# Reshaping a minibinder interface by mutation

The target was the Fatty acid kinase subunit A-like C-terminal domain-containing protein from Actinomycetota, or possibly one domain of it.

Target sequence: MQAGLAALVAFNPELSAEENETAMAEAAGRVATGAVTTAARDVRLNGRSVNAGQYVGLLDDEPVTGGSEFEPVARTILERLLAEPREVVTLLTGEEEPDLSGLLAELEQANPELEIEVHEGGQPHYPLLVSAE

Starting binder sequence: RPSSAREIIKFLAIYLRILRKQKRKLSSKKKRKKLFKYFKKLAKKSFSKKDYKWIVKILKKFQKEFEKLAKQ

Modelled complex:
């Protein structure tokens, strides 16, 4: 059933519904995702302890890093997403807006041809949501 | 069933990709409205009621932002 989301149709009014579904599934396969959230409980990640209330970084919903400060966690997620060539990175900031100025400067310096879009998402519990394609 | 962050952000990223890469095919307001309605319907079927409300708000935000650029 979650296949329905992965098979989302790339809208093209000149294509049939079936053709749009195929194009959307292909597009969804190219999108990698990241997130920074806060830990609901104490957890261990890769041999390190992350306490409740600290930040957890996720790659495609898989927890991969964490720490007491937002910026190092977010940096790790962004670096991991950009380990492969990307054309566009989209960032949605959460309800409590993080300061992204340092991270954005780093991204632009390291990836001068990358298109970076930042939007105020307002989502609770996720200071940052990221897509890369 | 609860929606994953991965599925939500992929959904939004695809919407943005269509707006960004298919500007000529979406030149008319009518076509852009059709795109919005299509994604709104998919979101209703695919996500929880709480997430659906937030997703629709973001889709509207993206639509407004692209409409501003078209006026320049």

All structures and effects on binding were predicted computationally rather than measured.

## Helix 1 and its neighbours

Step 1 introduced L12R+S46Q into the binder. L12, in helix 1, only grazed target L92, and S46, in helix 2, had no lasting contact with the target. The predicted effect on binding was negative, so the starting binder remained the parent sequence. R12 lay against target T90 and formed a salt bridge with target E117, but binder W54 and K61 lost their packing against the target. The new charge pair may not have repaid those losses, though neither mutation was tested alone.

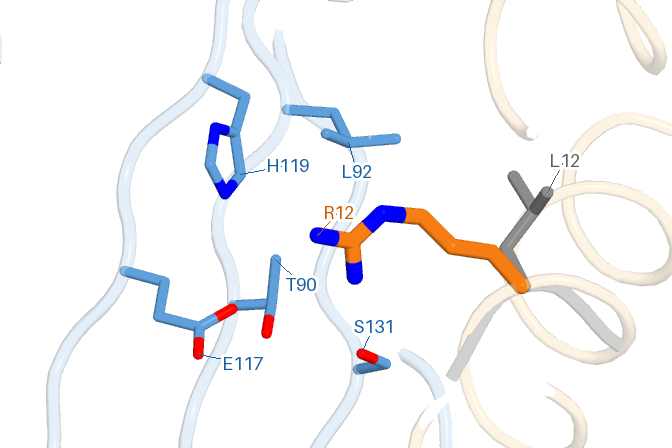
L12R near target T90, L92 and E117, with the old side chain in gray, the new one in orange and target residues in blue. Only one of the repeated predictions is pictured each time, with dashes for its possible hydrogen bonds; a bond that most other predictions lack is treated as absent in the text.

Step 2 tried I9R+F11A in helix 1. Binder I9 rested on target T33, L129 and S131, while binder F11 had no regular partner. The pair seemed to hurt predicted binding badly and was dropped. The variant could not be placed reliably on the target, so no new contacts could be read. Burying a charge at position 9 was one plausible cost.

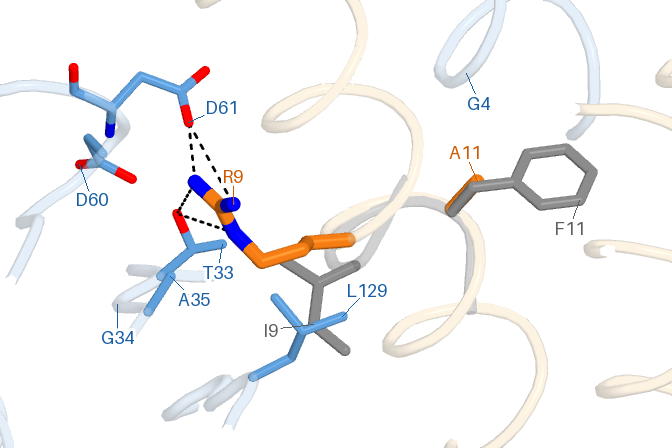
I9R+F11A, shown with target G4, T33, D60, D61 and L129.

Step 3 combined R17Y+F47Q. Binder R17 touched target A27 and sat near the similarly charged target R30, while F47, in a binder loop, made no stable target contact. The mutations seemed to diminish computed affinity and were not kept. Y17 packed against target R30 and E133, but binder S4 and R6 lost hydrogen bonds to target D61, even as R6 gained a salt bridge there. That rearrangement, or an effect of F47Q on the fold, may have outweighed any relief of repulsion.

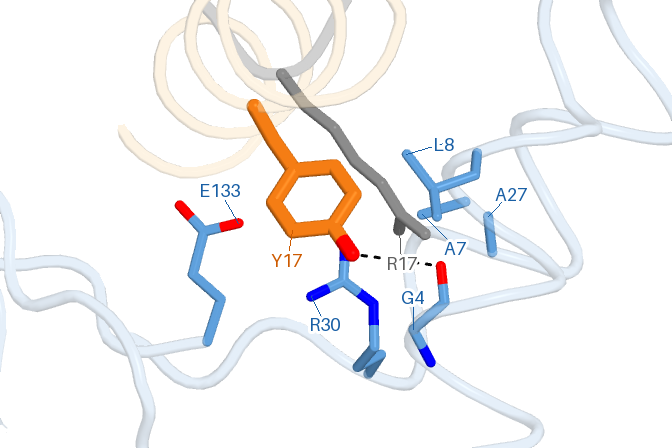
R17Y, shown with target A27, R30 and E133.

Step 4 tested F11Y alone, adding a hydroxyl to a binder ring that did not consistently reach the target. The variant was predicted to bind about as strongly, and the parent sequence stayed. Y11 merely brushed target G4, probably too lightly to matter, and contacts elsewhere were both gained and lost.

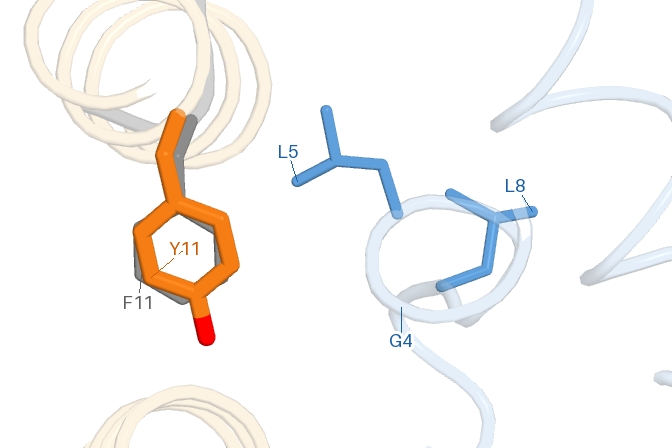
F11Y beside target G4, L5 and L8.

## Helix 3 and the target stretch around G121

Step 5 made R17K+W54S. Binder R17 lay against target A27. W54, in helix 3, covered target L92, G121 and Q123 and hydrogen-bonded to the G121 backbone. The prediction read as a probable loss in affinity, and the pair was discarded. K17 still touched target A27, remained near target R30 and also reached target E133, whereas S54 had no steady hold on the target. Serine cannot span the surface that tryptophan covers, a likely explanation, although W54S was not isolated.

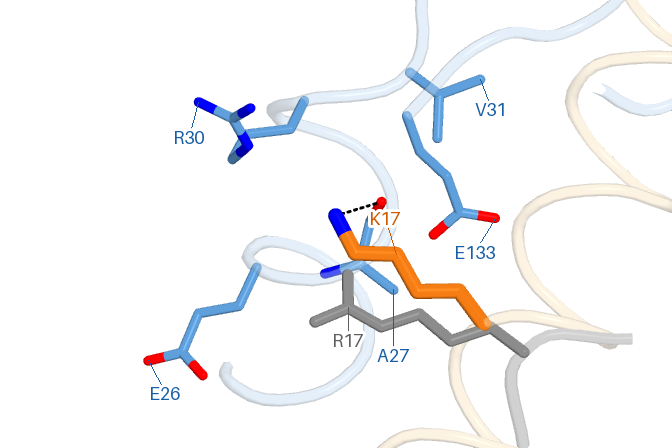
R17K, shown with target A27, R30 and E133.

Step 6 made I58M, one turn along helix 3, where the isoleucine leaned on target G121. In the model, I58M appeared to boost binding, and it entered the parent sequence. M58 met the same glycine, and binder R17 gained a salt bridge to target E133. The local contacts did not explain the gain, but flexible, unbranched methionine may have fitted better over the backbone that glycine leaves exposed.

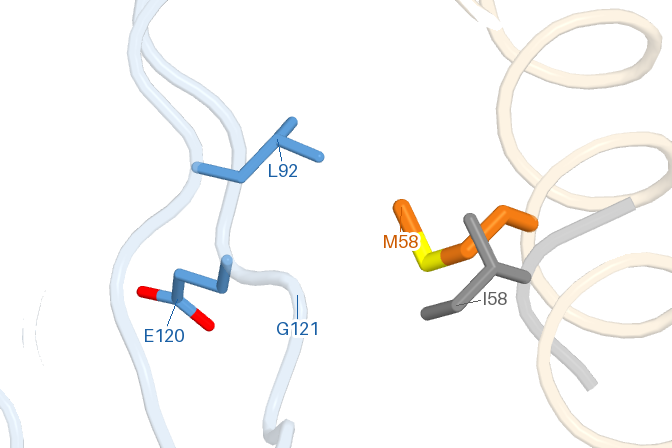
I58M near target L92, E120 and G121.

Step 7 added K10I+F62A to this new parent sequence. Binder K10 hydrogen-bonded to the backbone of target A28 and V31 and lay along V31 and T33. F62, in helix 3, rested on target H119. The modelled effect on binding was negative, so neither mutation was retained. I10 packed against target A28, V31 and T33 without those hydrogen bonds, and A62 fell out of contact. Losing the aromatic ring plausibly mattered, but the two effects could not be separated.

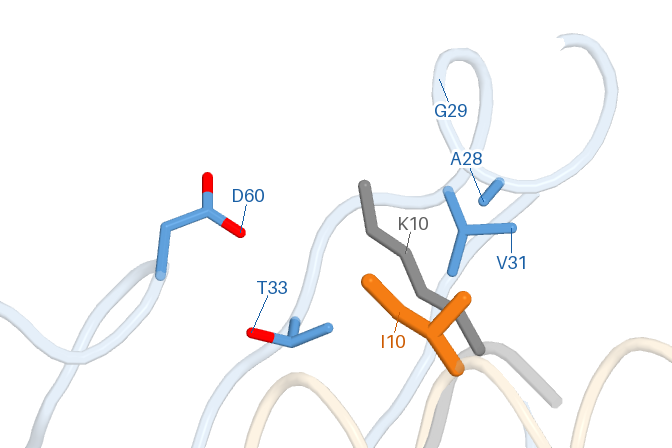
K10I among target A28, V31 and T33.

## Charged side chains across the binding face

Step 8 paired R6K+R17I in helix 1. Binder R6 touched target D60 and D61, with a salt bridge to the former and a backbone hydrogen bond to the latter. R17 paired with target E133, close to target R30. The changes seemed not to matter for predicted binding and were set aside. K6 kept the packing and backbone bond, and I17 lay against target E133. Both salt bridges disappeared, suggesting that they were worth little or that reduced repulsion from target R30 compensated.

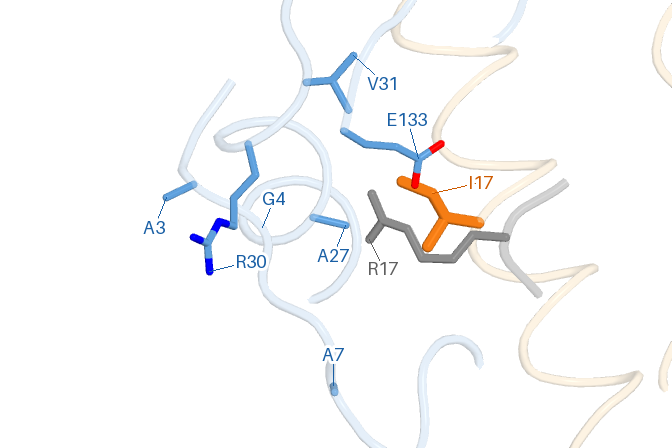
R17I, shown with target A7, A27, R30 and E133.

Step 9 reversed a charge with K34E, at a helix 2 lysine lacking any persistent target contact. The mutation seemed to leave computed affinity intact and was not adopted. E34 packed against target F11. A phenyl ring offers glutamate no complementary charge, which may be why the contact added little.

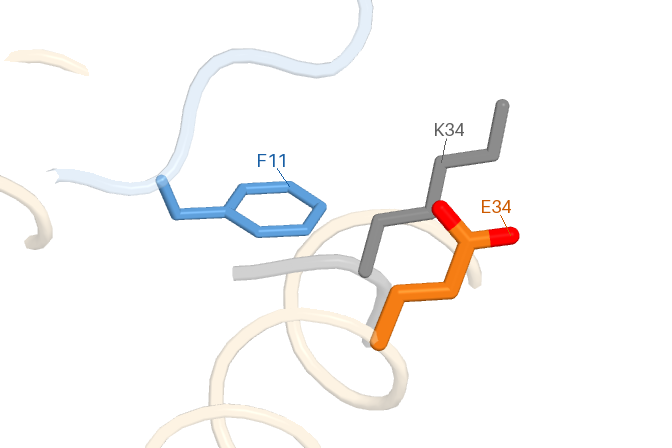
K34E beside target F11.

Step 10 made K10A, trimming the lysine that bonded to the backbone of target A28 and V31 and touched target T33. The variant probably bound as strongly, according to the model, and the parent sequence kept K10. A10 scarcely reached target V31, while binder I9 picked up target L92. Hydrogen bonds to a partner replace bonds to water, so those of the lysine may have brought little net benefit.

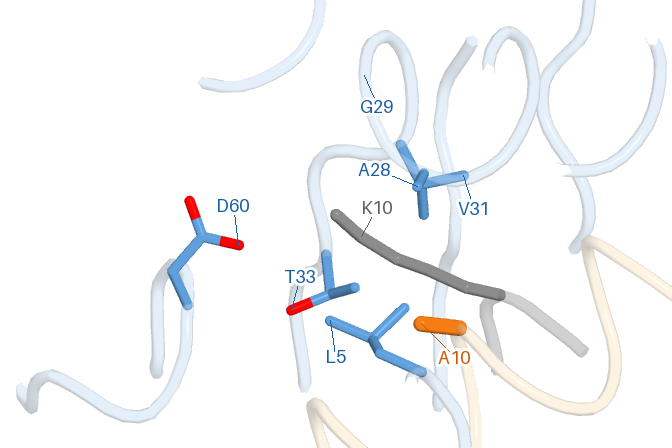
K10A near target A28, V31 and T33.

Step 11 changed adjacent helix 1 residues with L16F+R17N. Binder L16 lightly touched target T90, E117 and H119, and R17 formed its salt bridge with target E133. The computed result pointed to a large loss in affinity, and the pair was rejected. F16 pressed on target E117 and N17 hydrogen-bonded to target E133, but the binder moved on the target. Helix 2 gained contacts, while binder R20 lost its hydrogen bond to target T90 and its salt bridge to target E117. The bulky ring may have crowded this strand surface, though R17N could have contributed.

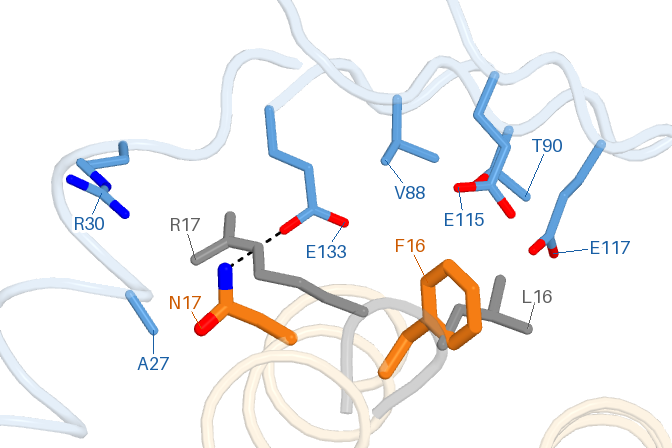
L16F+R17N, shown with target R30, T90, E117 and E133.

Step 12 placed K61F in helix 3, where the lysine skimmed target H119 and E120. In the prediction, K61F appeared to compromise binding severely, and it was dropped. F61 packed against target H119, but the binder settled into a different position. Binder E65 lost its hydrogen bond to that histidine, and binder I14 and R20 lost their respective interactions with target M24 and T90. The rigid ring seemingly fitted only by disturbing the wider interface.

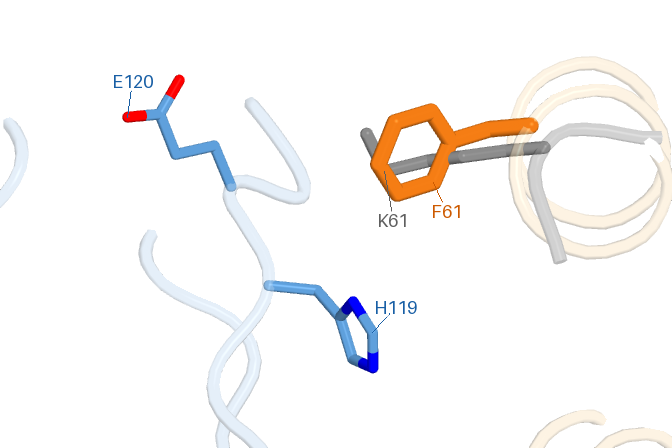
K61F beside target H119 and E120.

Step 13 tried F11Y+K61M, replacing the unengaged binder F11 and the same lysine near target H119 and E120. The expected effect on binding was neutral, leaving the parent sequence unchanged. Y11 met target L5, and M61 met target H119 without displacing the binder. This suggested that the trouble with F61 had been its shape rather than the missing charge.

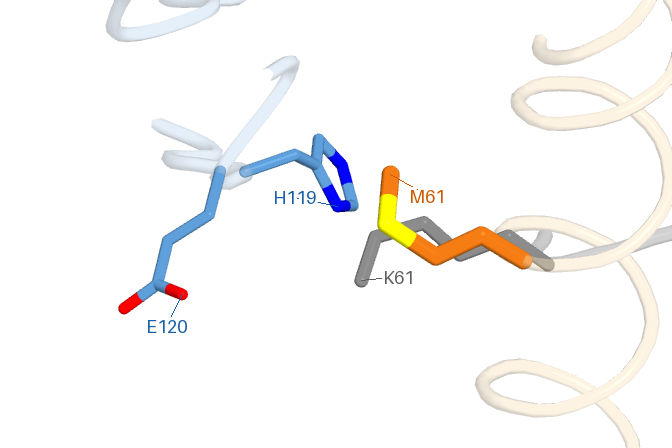
K61M beside target H119 and E120.

## Helix 1 along the target strands and helices

Step 14 made I9H, at the isoleucine seated on target T33, L129 and S131. This single mutation seemed to hurt modelled binding greatly and was discarded. H9 touched target T33, L129 and V130 and even hydrogen-bonded to the V130 backbone, while binder W54 lost its packing on target G121. A flat, polar ring probably matched this site poorly, at a cost the hydrogen bond could not recover.

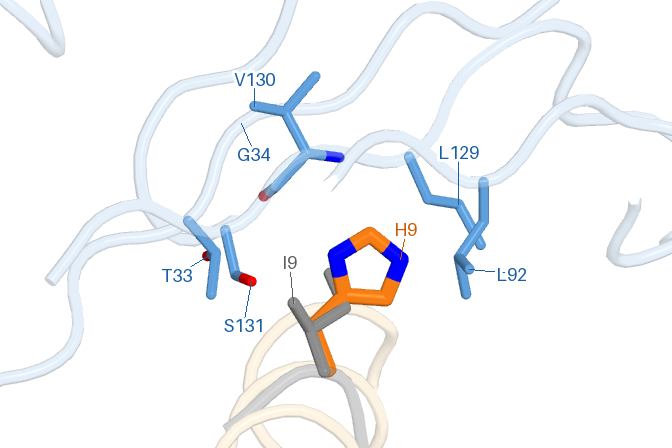
I9H among target T33, L129, V130 and S131.

Step 15 tested I9R+K45D, changing the same isoleucine on target T33, L129 and S131 together with a helix 2 lysine that had no stable target partner. The pair seemed to diminish predicted affinity sharply and was not kept. R9 hydrogen-bonded to target T33 and formed a salt bridge with target D61, but binder S4 and R6 lost their hydrogen bonds to that aspartate. Every variant that made position 9 polar had fared much worse, suggesting a need for nonpolar packing there.

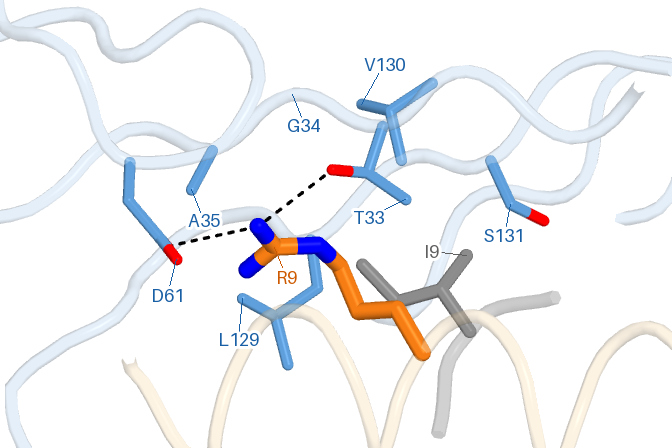
I9R, shown with target T33, D61, L129 and S131.

Step 16 combined R6K+I14V. Binder R6 engaged target D60 and D61, and I14 sat against target M24, A27 and A28. The variant was predicted to bind more strongly and became the parent sequence. K6 kept the packing and backbone hydrogen bond without the salt bridge, and V14 kept the same partners, so the contacts offered no clear explanation. The smaller valine may have sat more comfortably against the target helix. R6K had been part of a neutral pair in step 8, but neither mutation was tested alone.

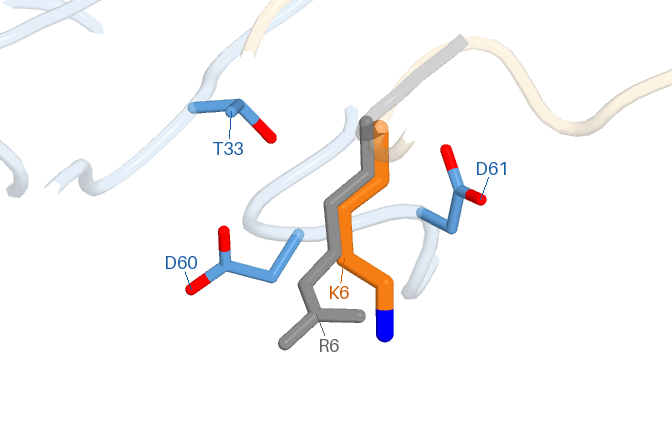
R6K near target T33, D60 and D61.

Step 17 added R17Q+K25E, both in helix 1. Binder R17 touched target A27, bonded to its backbone and paired with target E133, still close to target R30. K25 made no sustained target contact. The prediction read as a probable gain in affinity, and both mutations were carried forward. Q17 packed against target A7 and hydrogen-bonded to target E133. Binder Q22 gained hydrogen bonds to the backbone of target A7 and L8, and binder R20 exchanged its bond to target T90 for packing on target V88.

Glutamine may have preserved a polar link while avoiding repulsion from target R30. Removing that charge was no guarantee, however, since the pairs containing tyrosine, isoleucine or asparagine here had not improved. Side-chain reach may have mattered, as may K25E, which reduced the binder's large positive charge.

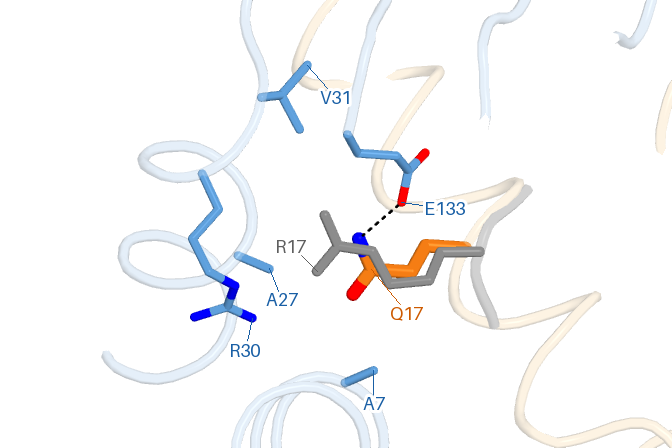
R17Q, shown with target A7, A27, R30 and E133.

## The whole interface

The best design carried R6K+I14V+R17Q+K25E+I58M. It was predicted to bind far better than the starting binder, with a confidently modelled interface.

Final binder sequence: RPSSAKEIIKFLAVYLQILRKQKRELSSKKKRKKLFKYFKKLAKKSFSKKDYKWIVKMLKKFQKEFEKLAKQ

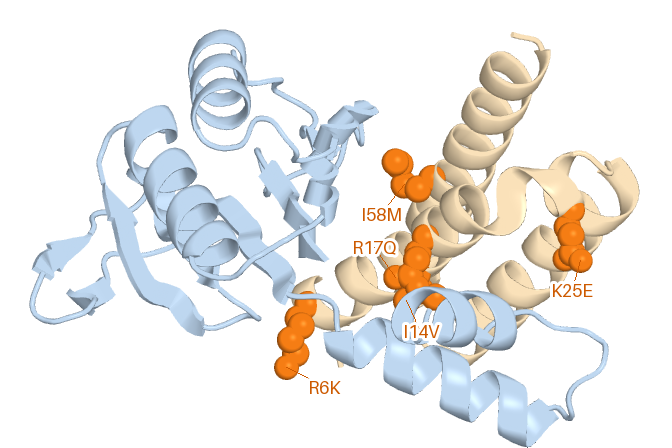
The final complex, with the target in pale blue, the binder in pale orange and side chains that differ from the start as orange spheres.

The predictions favored an aliphatic side chain at binder position 9, where isoleucine rested on target T33, L129 and S131. In helix 3, they favored flexible M58 over target G121, flanked by aromatic W54 and F62 against target L92 and the stretch from H119 to Q123. Support for the aromatics came only from paired mutations. The same caution applied to compact V14 against the target helix, K6 beside the acidic target loop, neutral, polar Q17 near target R30 and E133, and E25 outside the contacts. Binder R20 added salt bridges to target E117 and E133, and helix 2 covered target F11 and M24.

Binder positions 10, 11, 34 and 61 tolerated alanine, tyrosine, glutamate and methionine, respectively, without predicted benefit. The predictions argued against polar or charged residues at position 9 and phenylalanine at 61. Less directly, they disfavored phenylalanine at 16, arginine at 12 and small residues at 54 or 62. Overall, they favored modest changes of shape that preserved the existing packing over new salt bridges or hydrogen bonds that disturbed it.